Mutations in a helical minibinder against a HEAT repeat domain-containing protein

The starting design was a 65-residue minibinder that laid two helices across a largely helical surface of its target, a HEAT repeat domain-containing protein from Marinilactibacillus psychrotolerans. All structures and changes in binding were computational predictions, and none was confirmed by measurement.

Target sequence: MDAETKMLVQLADEEDWETRNKAFLLLIEAVNRKVDWAYEVWDKLVDDLSSSNMELRLRAGQLLSYLAISDSEQRILEIFPEIWDITYDLDYESSLDLFQSTWKIGLAGAEQKKYYFKPMKKDFKKR

Starting design: GKSIAELERELDEALERLLALQDKLYDMRENGSSPEEIAAQQKKANAAFLHDRSIARELKAAKKQ

Backbone model:
């Protein structure tokens, strides 16, 4: 990552909500195209999926969904069920925002599109 | 009220509708559908998602009993 992107990742964790939100929106814009640094932030974002902070869970799910097109190792497939589970824990407006982001996963490749439609149905029945 | 079995069937049907609408969105974008057509289809998918979530919440409440 360049210095500007590293700063945005740091600012996304800041205590001030407006600072976090501006950093998040710039990060979303940056990852709406293929990037070569997805795995520099991947493990942190996966950890955030299980945060007690609902905002962090939502934003991590959205960022990971956008990063799927940069995910050459297809790591998204193993964490997609966790991202989908978050949509159950959010208010309707936030869950819709996350749902709309998850369609980016199906754009990453044929396997991701196939997996997107199949495992979600199974996970509902286990609940 | 509805039984758990009825809610599970309704959830399956709601999810199948959602996934069909989303699959059509992928096709429309690949085929270069107009922004207006895509927005209309997205609105259908959003409504189907929220319906699916409402059934899922009802099912969770029923299982809590």
């Amino acid at each position: 990552m360049d210095a500007e992107t590293k700063m945005l990742v740091q600012l996304a964790d800041e205590e001030d909500w407006e600072t976090r939100n501006k950093a998040f929106l710039l990060l979303i814009e940056a990852v709406n195209r293929k990037v070569d640094w997805a795995y520099e932030v991947w493990d942190k974002l996966v950890d955030d999926l299980s945060s007690s902070n609902m905002e962090l869970r939502l934003r991590a799910g959205q960022l990971l969904s956008y990063l799927a097109i940069s995910d050459s190792e297809q790591r998204i497939l193993e964490i997609f069920p966790e991202i989908w589970d978050i949509t159950y824990d959010l208010d309707y407006e936030s869950s819709l925002d996350l749902f709309q982001s998850t369609w980016k996963i199906g754009l990453a490749g044929a396997e991701q599109k196939k997996y997107y439609f199949k495992p979600m149905k199974k996970d509902f029945k286990k609940r | 009220g509805k039984s758990i079995a009825e809610l599970e069937r309704e959830l399956d049907e709601a999810l199948e509708r959602l996934l069909a609408l989303q699959d059509k969105l992928y096709d429309m974008r690949e085929n270069g559908s107009s922004p207006e057509e895509i927005a209309a289809q997205q609105k259908k998918a959003n409504a189907a998602f929220l319906h699916d979530r409402s059934i899922a919440r009802e099912l969770k409440a029923a299982k809590k009993q």

Below, residues numbered up to 65 belong to the binder and higher numbers to the target. On the first helix, L11, L15 and L19 lay along the target's F124, M120 and F117, while L18 met W84 and F99, and Y26 reached W103. On the second, F49 sat among W84, T87, S95, L96 and F99, and R53 and R57 formed hydrogen bonds with the stretch from T87 to Y92. Each mutant was built on, and compared with, the best design so far, called the working design.

The first mutant, L19->I, altered a first-helix leucine that rested on the target's F117 and M120. This binder was predicted to be a stronger hit than the starting design. I19 kept both partners and also reached K121, suggesting that the branched isomer fitted this greasy patch better. It became the working design.

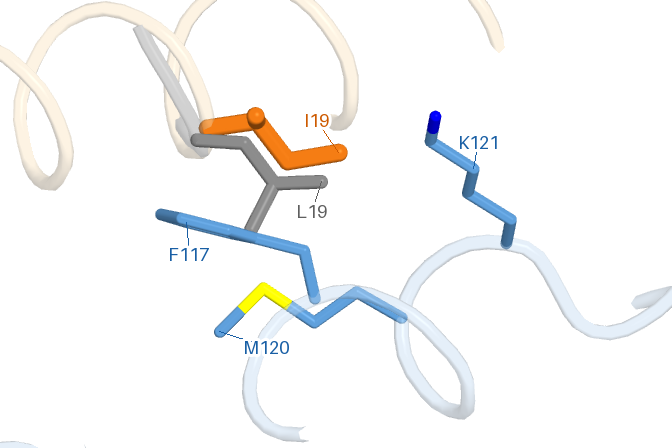
L19->I beside the target's F117, M120 and K121, with the old side chain in gray, the new one in orange and target residues in blue. Each close-up shows one of several predicted models, with close polar atoms joined by dashes; some don't hold up in repeat predictions, and the text doesn't count them.

L15->R/L59->S changed one leucine on each helix. L15 had packed against M120 and F124, and L59 had only grazed F124. In this variant, the binder's modelled hold on the target was weaker, and the pair was dropped. R15 kept its packing and added hydrogen bonds to Y88 and the M120 backbone, while S59 made no lasting contact. Those bonds may not have repaid the cost of placing a charge among hydrophobic residues, although the loss of L59 could also have been responsible.

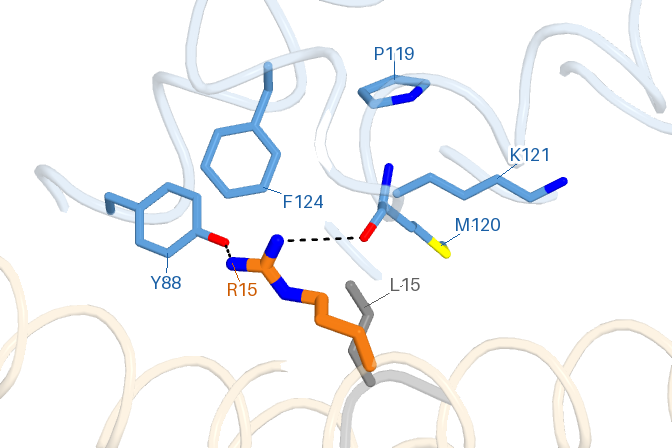
L15->R with the target's Y88, P119, M120, K121 and F124.

E8->D/L15->I shortened a first-helix glutamate that had no steady target contact and again replaced the leucine lying on M120 and F124. Swapping in these residues was expected to leave a weaker binder, so neither was kept. D8 stayed clear of the target, I15 touched only F124, and R53 lost its packing on Y92. Both new residues favor helices less than those they replaced, which may have contributed.

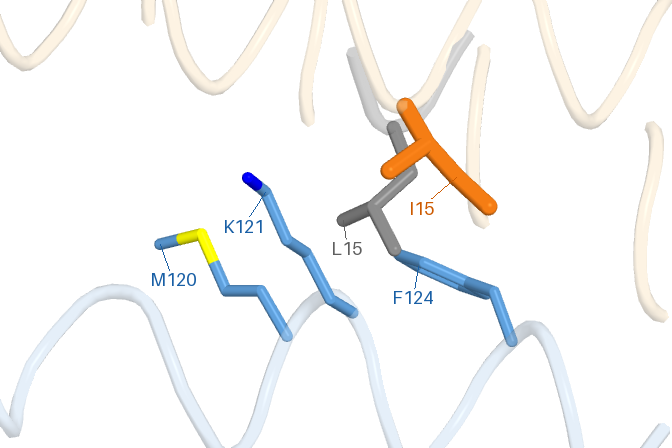
L15->I with the target's M120, K121 and F124.

Y26->F/R53->N involved both helices. Y26 had lain among W103, G106, L107, K113, Y116 and F117, hydrogen bonding to the backbone of W103 and G106. R53 had hydrogen bonded to T87 and packed on T87, Y88 and Y92. Predicted binding improved, and both mutations entered the working design. F26 retained the ring's packing without the hydroxyl's bonds. N53 bonded to the T87 backbone and touched Y88, while R57 gained packing on Y88 and bonds to S95 and the T87 backbone. The shorter residue at 53 may have made room for R57, but the effects of the two mutations were not separated.

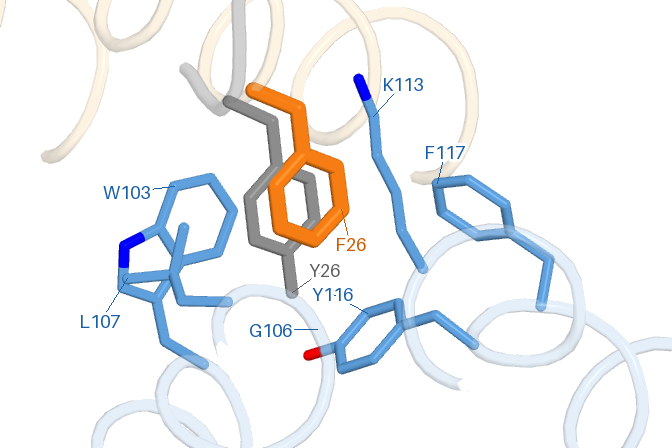
Y26->F amid the target's W103, G106, L107, K113, Y116 and F117.

R57->K replaced the second-helix arginine that bonded to S95 and the backbone of T87 and L90 while resting on Y88 and Y92. The lysine binder was computed to be a weaker hit than the working design and was set aside. K57 had the same partners, and K60 gained a salt bridge to D89, but N53 lost contact with Y88 and K63 lost a bond to the R127 backbone. Arginine's flat, branched tip probably served several acceptors at once better than a single amino group could.

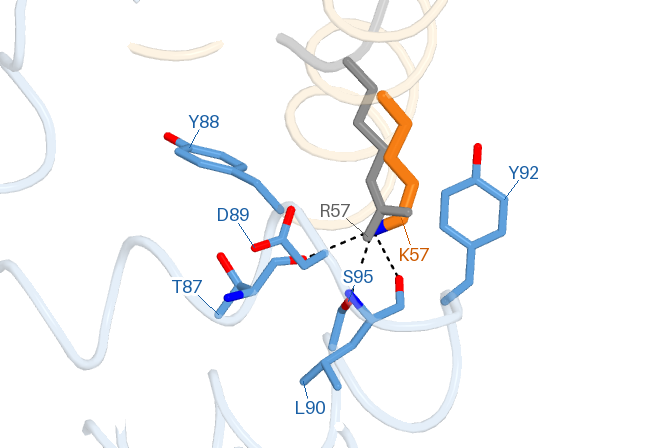
R57->K near the target's T87, Y88, D89, L90, Y92 and S95.

F49->Y added a hydroxyl to the second-helix ring enclosed by W84, T87, S95, L96 and F99. The predicted hold on the target weakened, and phenylalanine was retained. Y49 kept those neighbors and gained a hydrogen bond to T87, and N53 now touched Y92. The contacts did not explain the decline, although burying a hydroxyl can cost more in lost hydration than a new bond returns.

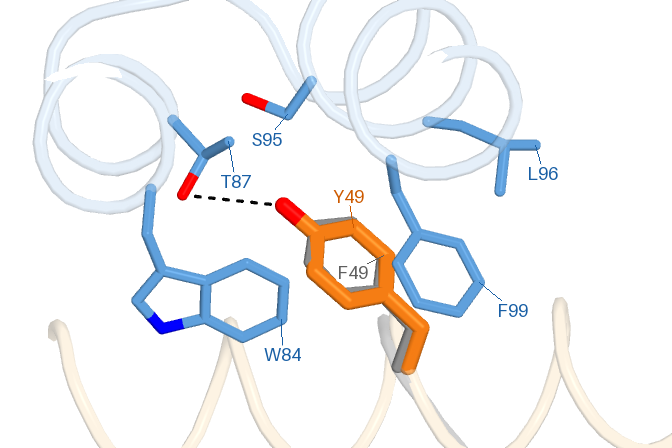
L49's position is not involved here

L50->F enlarged the next residue, which packed on Y92 and L96. The swap gave a poorer binder in the prediction and was not carried forward. F50 met the same residues, while N46 lost its packing on Q100 and N53 on Y88. The rigid ring may have nudged the second helix away from its neighboring contacts.

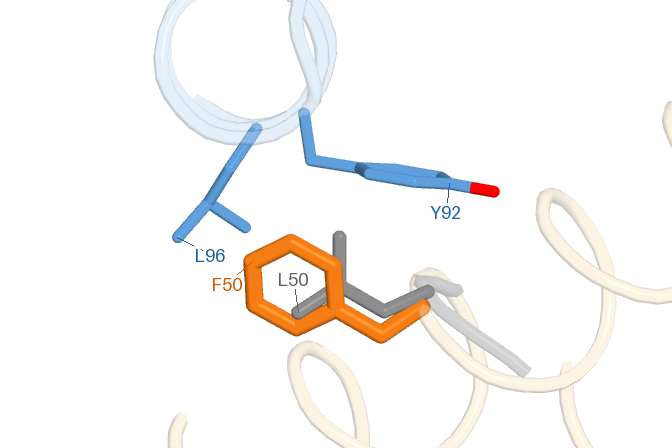
L50->F against the target's Y92 and L96.

N46->S shortened a second-helix residue that touched L96 and Q100. Modelled binding improved, and the serine joined the working design. S46 exchanged that packing for a hydrogen bond to Q100, and E30 came into contact with K113. A small hydroxyl apparently suited the spacing to Q100 better than the longer amide did.

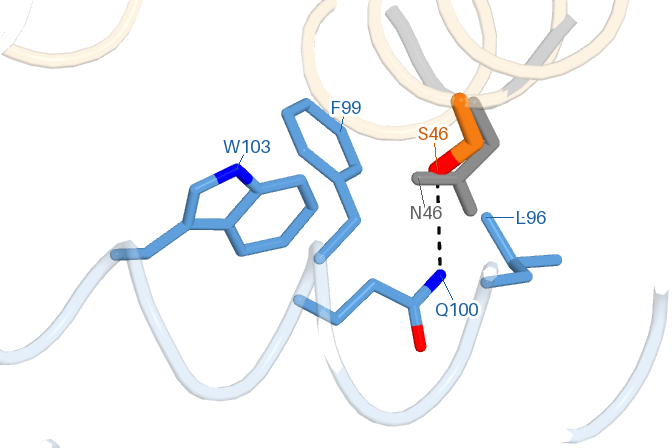
N46->S near the target's L96, F99, Q100 and W103.

A45->Y put a large ring on the second helix where alanine had just brushed F99 and W103. This binder was predicted to be a far weaker hit than the working design and was discarded. Y45 packed on F99, W103 and F117, and L15, R29 and N53 gained contacts. However, L18 lost F99, D23 lost F117, and Q22 lost its hydrogen bond to W103. The tyrosine seemed to intrude on space that the first helix needed.

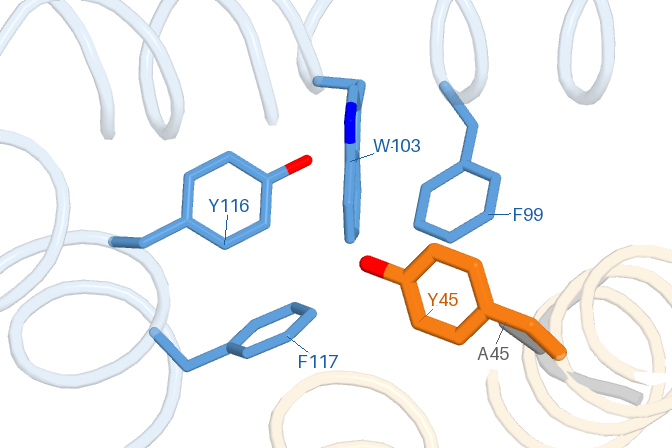
A45->Y with the target's F99, W103, Y116 and F117.

S54->M lengthened a second-helix residue that packed on Y92. The computed hold on the target was about the same, and serine stayed. M54 only skimmed Y92, suggesting that extra hydrophobic length found little to cover there.

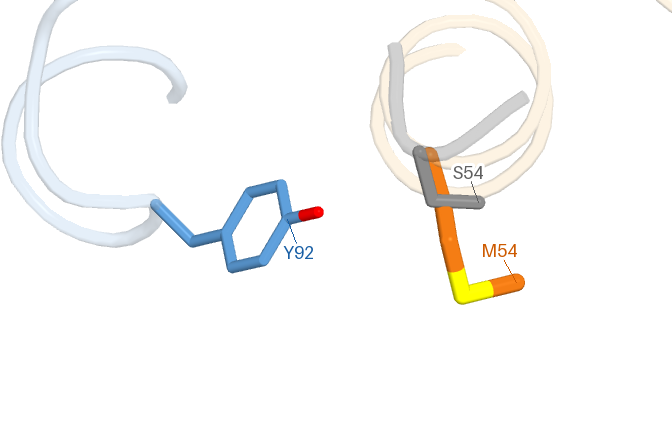
S54->M beside the target's Y92.

Q22->Y/F49->I changed a central residue on each helix. Q22 had hydrogen bonded to W103 and packed on F99, W103, Y116 and F117, while F49 had filled the site between W84 and L96. Together the swaps were expected to leave a far weaker binder, and they were abandoned. The complex could not be modelled with confidence, so new contacts could not be assigned. Crowding at 22, an underfilled site at 49, or both were plausible causes.

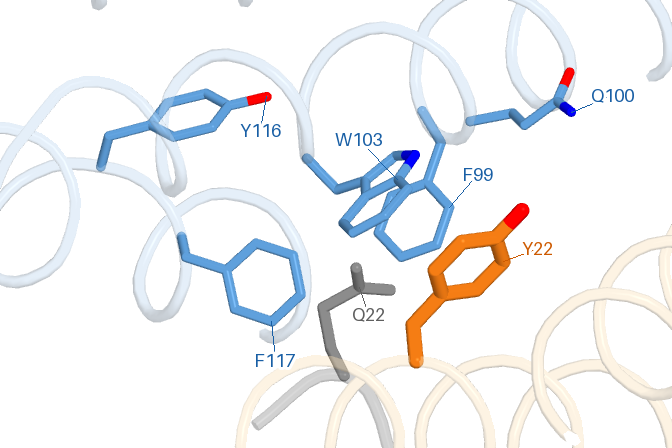
Q22->Y with the target's F99, Q100, W103, Y116 and F117.

L15->A/K63->L trimmed the leucine that by then packed only on M120 and replaced a lysine, late in the second helix, that had no stable target contact. Predicted binding improved, and this became the working design. A15 hardly touched M120, but L18 now packed on it, and L63 lay against F124. E8 gained a salt bridge to K125 and N53 a further bond to T87, while E30 lost contact with K113. A small, helix-favoring residue at 15 may have let the first helix settle, consistent with the earlier arginine and isoleucine mutants, though none changed this position alone.

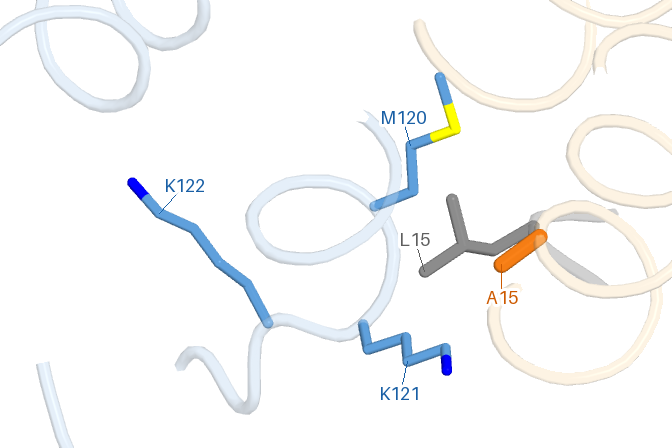
L15->A near the target's M120, K121 and K122.

Q22->E introduced a charge in place of the glutamine that bonded to W103 and packed on W103, Y116 and F117. The resulting binder was computed to be a far weaker hit than the working design and was rejected. No reliable pose emerged. Because the two side chains are nearly the same shape, the likely cause was the cost of burying a carboxylate among aromatic rings.

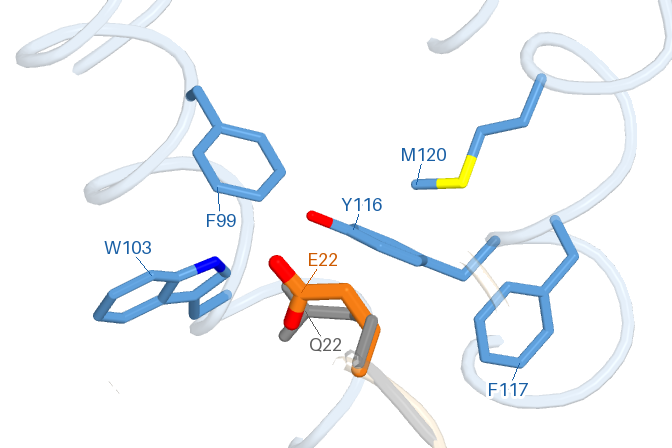
Q22->E, with the mutant overlaid on the earlier design's pose, near the target's F99, W103, Y116, F117 and M120.

L63->A cut back the newly added leucine on F124. The modelled hold on the target was essentially unchanged, and the working design kept L63. A63 made no persistent contact, L11 shifted from F124 to K125, A56 lost F124, and the salt bridge from E8 to K125 disappeared. Leucine's packing therefore appeared dispensable, implying that the earlier gain owed more to A15 or to removing the lysine.

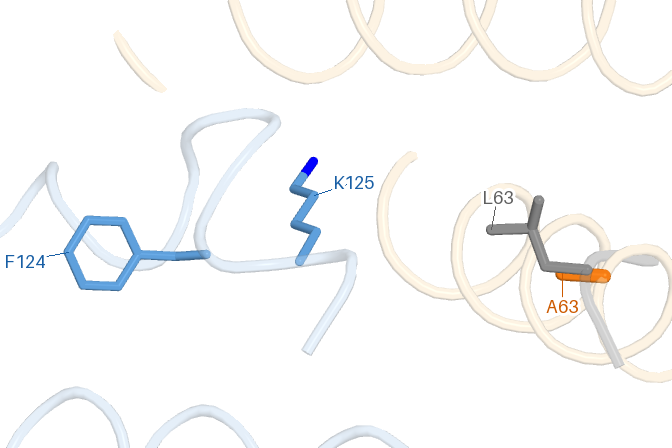
L63->A with the target's F124 and K125.

I4->W/Q22->M enlarged an early first-helix residue with no steady target contact and replaced the glutamine bonded to W103. Swapping these in was predicted to leave an about equally good binder, so the working design stood. W4 packed on K125, and M22 packed on F99, W103, Y116 and F117 without the hydrogen bond, while D23 lost contact with F117. Position 22 thus seemed to tolerate another neutral, flexible side chain, unless W4 offset a loss there.

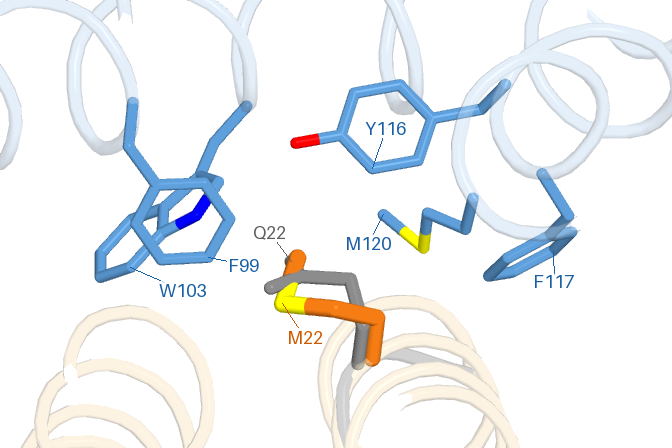
Q22->M among the target's F99, W103, Y116, F117 and M120.

Q22->E/L25->E placed acidic residues at two first-helix positions that had both packed on W103, with Q22 also bonding to it and touching Y116 and F117. Predicted binding worsened greatly, and the pair was not adopted. E22 still touched W103 and F117 but lost the hydrogen bond, and E25 packed on L107 instead of W103. F26 lost Y116, and the salt bridges from E8 to K125 and from D27 to K113 were gone. As with Q22->E alone, negative charge appeared poorly suited to this aromatic patch.

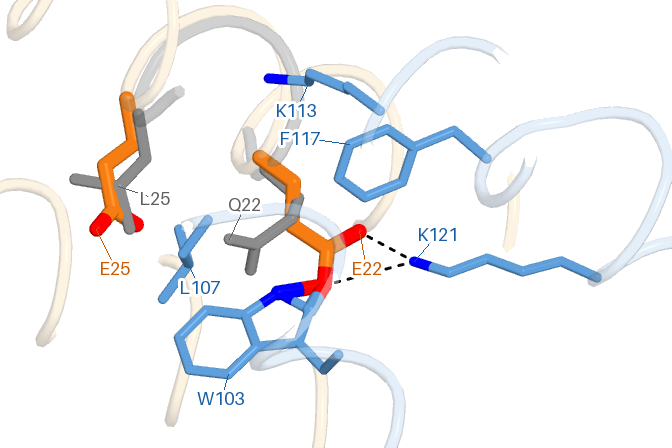
Q22->E/L25->E, with the earlier binder overlaid on the new pose, near the target's W103, L107, K113, F117 and K121.

The best design overall carried L15->A/L19->I/Y26->F/N46->S/R53->N/K63->L. It was predicted to bind far better than the starting design, and its interface was modelled with confidence.

Final design: GKSIAELERELDEAAERLIALQDKLFDMRENGSSPEEIAAQQKKASAAFLHDNSIARELKAALKQ

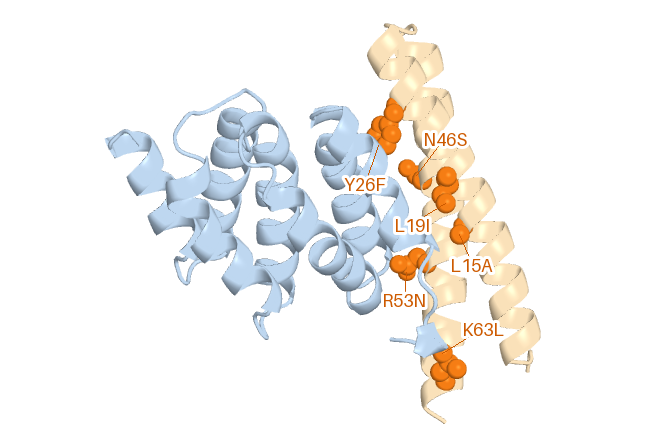
The final complex, with the target in pale blue, the binder in pale orange and side chains that differ from the start as orange spheres.

Overall, the predictions favored a hydrophobic core with well-placed polar residues at its edges. On the binder, this meant phenylalanine at 49 against the target's W84, L96 and F99, isoleucine at 19 on F117 and M120, leucine at 50 on Y92 and L96, and a neutral, flexible residue at 22 beside W103. Phenylalanine at 26 was favored together with asparagine at 53. The preferred polar anchors were serine at 46 for Q100 and arginine at 57 for S95 and the backbone from T87 to L90. Small side chains suited 45 and probably 15, while 54 and 63 tolerated the changes in size that were tried. The predictions argued against negative charge at 22, bulky rings at 45 or 50, a hydroxyl on the ring at 49 and lysine at 57, even where such residues brought new contacts.